Reading the interface of a minibinder against IscX

The starting design is a 93-residue helical minibinder that sits against the bacterial protein IscX mainly through its first two helices and the loop after them. The structures here are predictions, and every binding outcome is inferred from them rather than measured.

Target sequence: MQKNSEINWIDIYQIVDLLIQLHSNENPKTISFVKLRELIVNLPNFKGDKNRCNEKILESIQMTWIDEIS

Starting binder: PPETRAEARARHRATLERFAPLFRKIGDGPDGQTVADLAAAVIGGGRLSPADREAFFQAYDTVMGRIDRNPDFSPDEAAALKALLEAIKRELQ

In silico complex, binder last:
Amino acid sequence: MQKNSEINWIDIYQIVDLLIQLHSNENPKTISFVKLRELIVNLPNFKGDKNRCNEKILESIQMTWIDEIS
Amino acid sequence: PPETRAEARARHRATLERFAPLFRKIGDGPDGQTVADLAAAVIGGGRLSPADREAFFQAYDTVMGRIDRNPDFSPDEAAALKALLEAIKRELQ
């Protein structure tokens, strides 16, 4: 069992896996960055700096989420 | 045979999972955070705006020096991370 499952902003695919699993009711094509950030910082084992949210990372997460469910 | 879209996503994912622990070692302070975030976006197939490219270039030398001086990097880890960052820099130029 993985003992170090800490998630940070750069863990794009792990974040998307959890968003699909826990927030399948959200539409990644229309979600605002404010809401997306809120969902990510509240994920289990998220340990990234909540005040260090780069919009490029959010864009990458959003696009990856869209791709994964397409 | 050409790589499918799903195969490209798997490759991007594997690359990012490999390097994420190394990115965490450089992540302290704004230069490390900038390089790690922008490199992760590029690994996932993203394109950087001119401003993002400039931010990457401005932080690049500081981070390369930090990798060289940080005893938490093994020689293999340092070499792998530097090779990745050099390849990204070339792609952005």

Binder helix 1 pairs R5, R9, R13 and R24 with the target's D67, E68, D17 and D11, respectively, while its L16 and F23 cover target I10, I12 and Y13. On helix 2, D37 forms a salt bridge with target R52, and L38 joins loop residues R47 and L48 around target K56. Each mutant is compared with its parent, the best design up to that point.

The first mutant combines F23L, A36V and D52E, and is predicted to be strongly beneficial. L23 keeps helix 1 against target I10, and V36 on helix 2 now packs there too, where alanine hardly reaches. On helix 3, the longer E52 makes a salt bridge with target K56, which aspartate only grazes. Any of the three could contribute, and all carry forward.

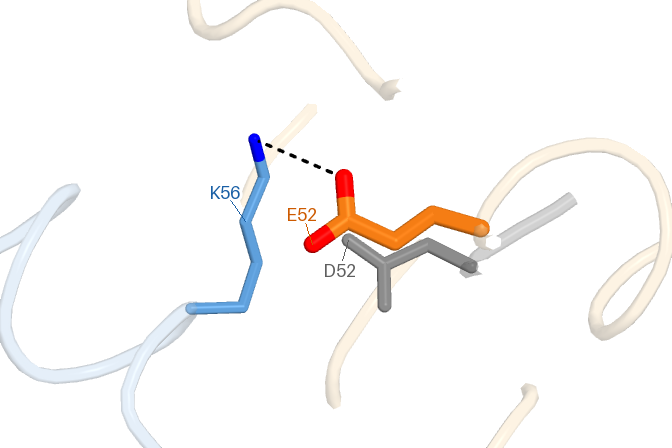
D52E beside target K56, with the old side chain in gray, the new one in orange and the target residue in blue. Dashes in these pictures mark polar contacts in a single prediction; the discussion ignores those that don't recur across predictions.

H12R, on helix 1, is expected to help. Histidine rests on target Y13, whereas arginine only brushes it, so the contacts don't explain the gain. R12 becomes part of the parent.

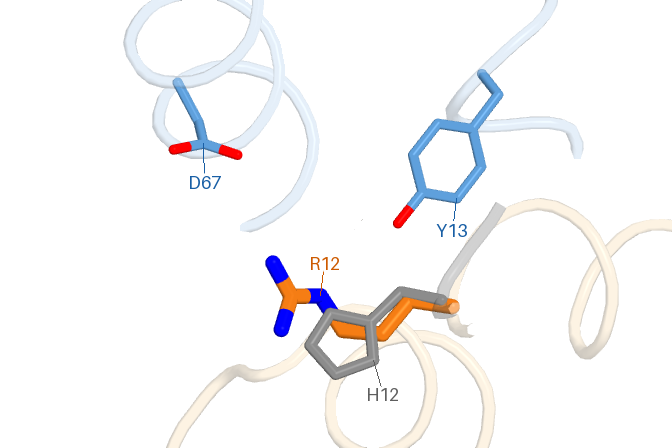
H12R with target Y13 and D67.

D37N, L48P and F57T together come out far behind in the prediction. N37 still touches target N54 but loses its hydrogen bond there, the salt bridge to target R52 and the packing on I57. P48 nearly lets go of target K56. Position 57 on binder helix 3 has no lasting target contact either way, so any effect there may run through the fold.

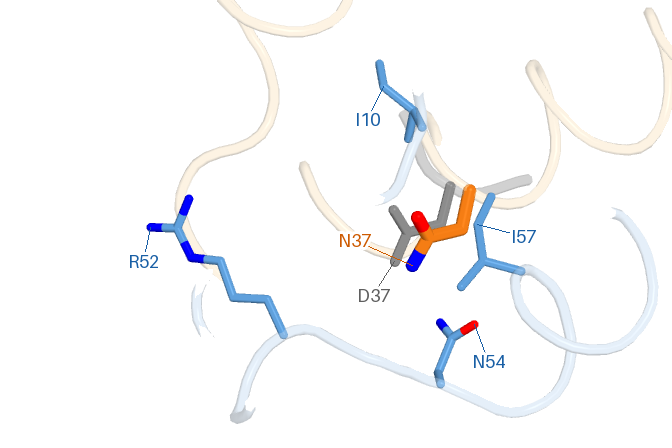
D37N among target I10, R52, N54 and I57.

For R13K, L38K and A41V, the predicted effect is strongly negative. K13 preserves the contacts with target Y13 and D17, and V41 on helix 2 still meets target K56. K38, however, loses its hold on K56, as does binder L48. Putting a positive charge near that lysine is a plausible cause, though it isn't tested alone.

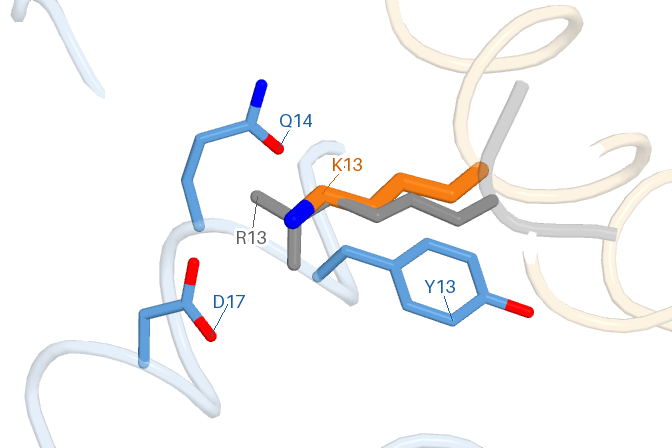
R13K with target Y13, Q14 and D17.

L48P by itself is predicted to be deleterious. The loop leucine lies against target K56, while proline scarcely reaches it and may also distort the backbone. The penalty is smaller than with D37N and F57T included, suggesting that one or both add to the damage.

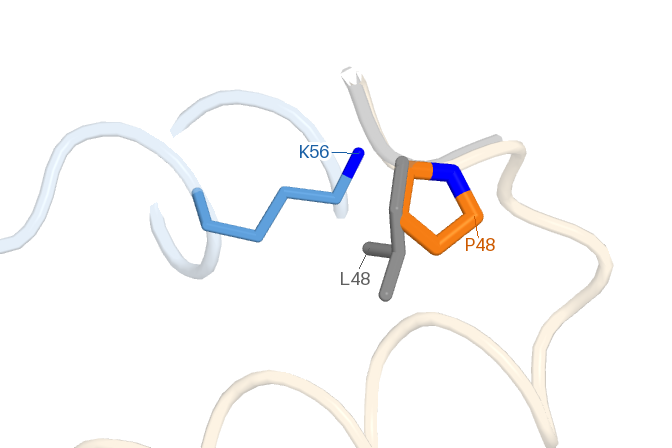
L48P next to target K56.

R9K is predicted to be neutral, so the parent keeps arginine. The helix 1 salt bridge moves from target E68 to neighboring D67, and either acid seems an adequate partner.

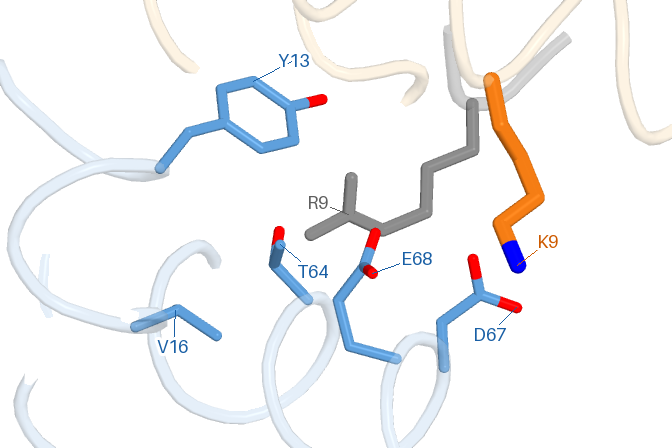
R9K with target Y13, T64, D67 and E68.

A51E also comes out level in the prediction. Neither side chain at this helix 3 position engages the target consistently, which probably leaves the added charge with little to do.

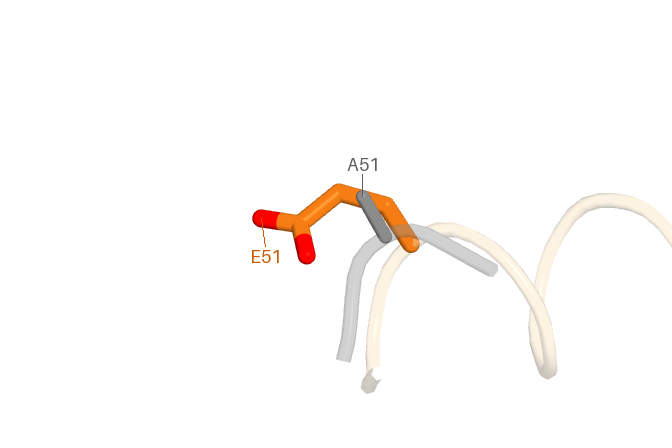
A51E, with no target residue near enough to be drawn.

E52F is expected to hurt badly. Phenylalanine still lies against target K56 but cannot form the salt bridge. Since this is a single mutation, it is good evidence that the charge pairing matters and that packing alone is no substitute.

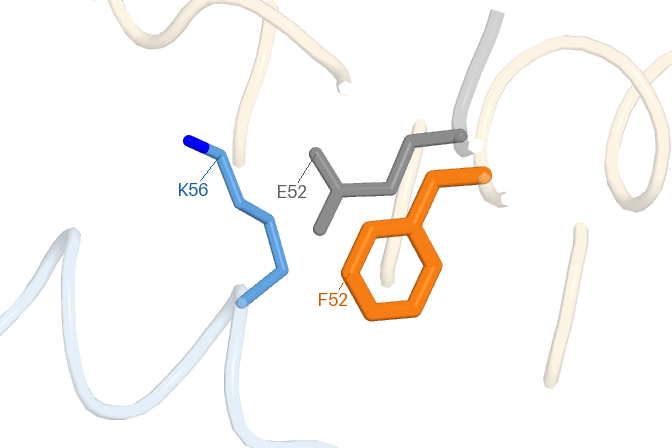
E52F beside target K56.

The prediction for D37M is essentially unchanged. Methionine gives up the salt bridge to target R52 and the hydrogen bond to N54, and lies against target W9, N54 and I57. Nonpolar contact may offset the loss, or those polar bonds may be worth little. The parent retains D37.

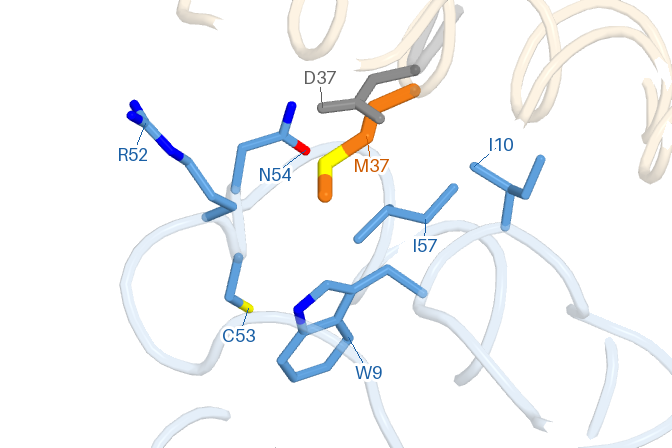
D37M among target W9, R52, N54 and I57.

G44V, at the end of helix 2, comes out ahead in the prediction. Glycine only skims target Y13, while valine packs against target I12, Y13 and M63, probably filling an open hydrophobic space. The gain comes even though binder L48 leaves target K56, binder D37 stops packing on target N54, and binder E52 ends up near the like-charged target E59. V44 joins the parent.

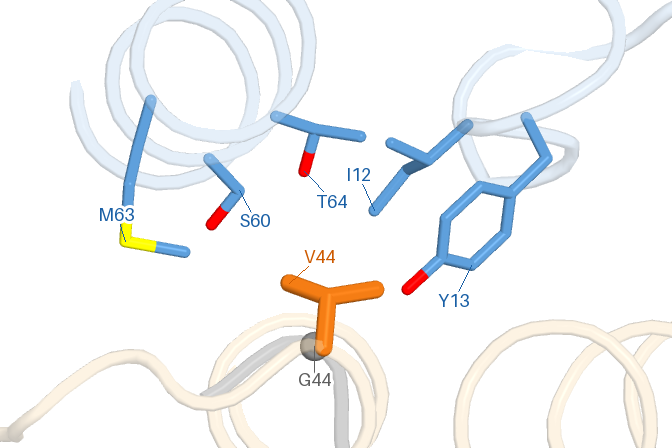
G44V facing target I12, Y13 and M63.

The combination of R9H, A20Y and D37H is predicted to be deleterious. H9 trades a salt bridge with target D67 for a hydrogen bond to E68 and contact with Y13. Y20 on helix 1 stays on target I10 and hydrogen bonds to D11, but binder R24 loses its salt bridge to that acid. H37 rests on target W9, I10 and N54 without bridging to R52. The new contacts apparently fail to repay the lost charge pairs, though no one mutation can be blamed.

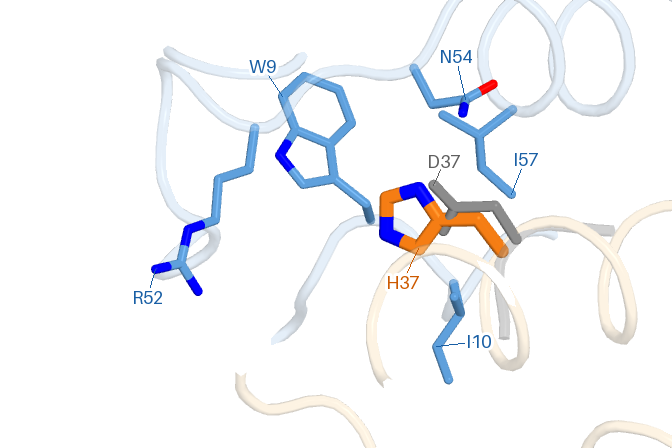
D37H with target W9, I10, R52 and N54.

R13E, D37N and G45S have a negative predicted effect as a group. E13 still touches target Y13 but cannot pair with D17, and binder R9 shifts toward that acid. N37 replaces the salt bridge to target R52 with a hydrogen bond to its backbone, and S45 in the loop loses glycine's faint contact with target M63. Charge reversal beside an acidic surface is a reasonable suspect, but it isn't isolated.

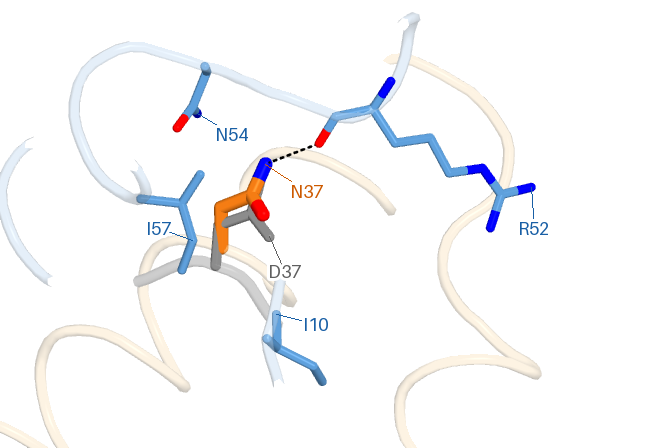
D37N near target I10, R52, N54 and I57.

Q33Y is expected to make little difference and is not kept. Glutamine and tyrosine both lean on target R52 from helix 2, and the ring finds no new partner.

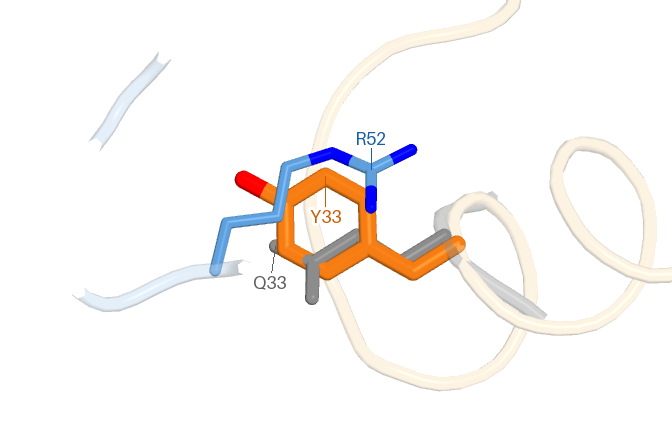
Q33Y beside target R52.

With D37A, the predicted effect is again neutral. Alanine touches target N54 and I57 but makes neither of aspartate's polar bonds. Together with D37M, this suggests that the salt bridge to target R52 is dispensable. The parent stays as it is.

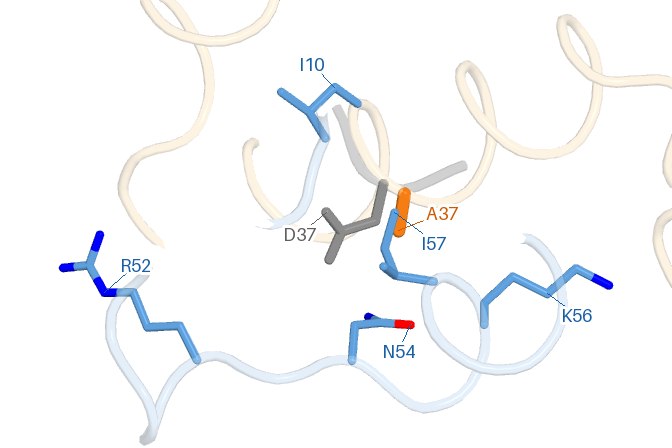
D37A with target R52, N54 and I57.

R12F, L38Y and V44F are predicted to be strongly deleterious together. In the parent, R12 grazes target Y13, L38 meets target K56, and V44 sits against target I12, Y13 and M63. The mutant cannot be placed reliably on the target, so its contacts are unknown. Crowding by the aromatic rings is possible, but that is only a guess.

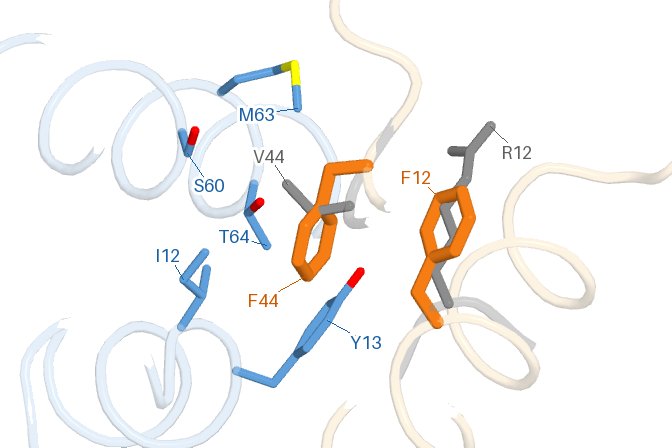
V44F and R12F laid onto the parent's pose, with target I12, Y13, S60, M63 and T64.

L23M ties with the parent in the prediction, and leucine stays. Both side chains cover target I10, so this helix 1 position seems to accept more than one hydrophobic shape.

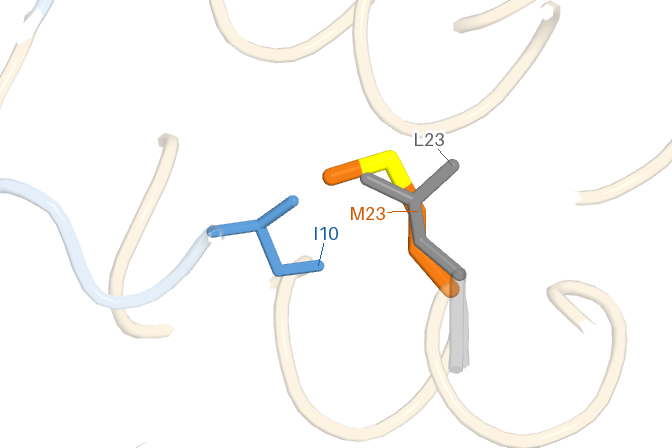
L23M against target I10.

The best design overall is the G44V mutant, which also carries F23L, A36V, D52E and H12R. It comes out far ahead of the start in the prediction, with a confidently modelled interface.

Final binder: PPETRAEARARRRATLERFAPLLRKIGDGPDGQTVVDLAAAVIVGGRLSPAEREAFFQAYDTVMGRIDRNPDFSPDEAAALKALLEAIKRELQ

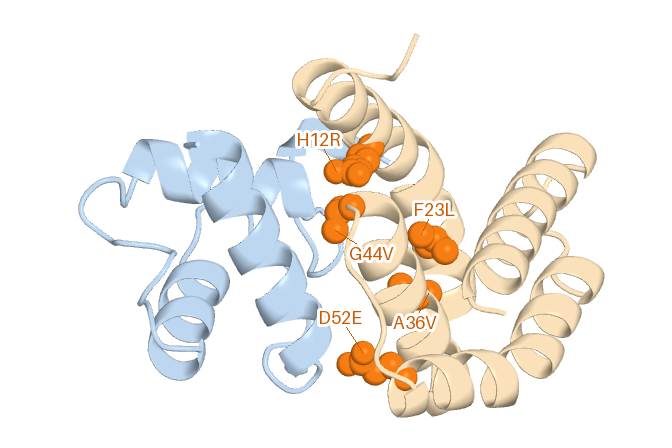
The final complex, with the target in pale blue, the binder in pale orange and side chains that differ from the start as orange spheres.

Against IscX, the predictions favor aliphatic side chains over target I10, I12, Y13 and M63. The clearest case is valine at binder position 44, with L16, V36 and leucine or methionine at 23 covering more of that surface. They also favor glutamate at binder position 52 to pair with target K56, and leucines at 38 and 48 nearby. Helix 1 does best with positive side chains at 9, 13 and 24 facing the target's acids, although that evidence comes mostly from combined mutations. Arginine is preferred to histidine at 12 for reasons that are unclear.

Binder positions 33, 37 and 51 tolerate the single mutations tried. What the predictions disfavor is replacing the acid at 52 with an aromatic ring or putting proline at 48. With less certainty, they also argue against an acid at 13, lysine at 38, and bulky aromatics at 12, 38 and 44 together.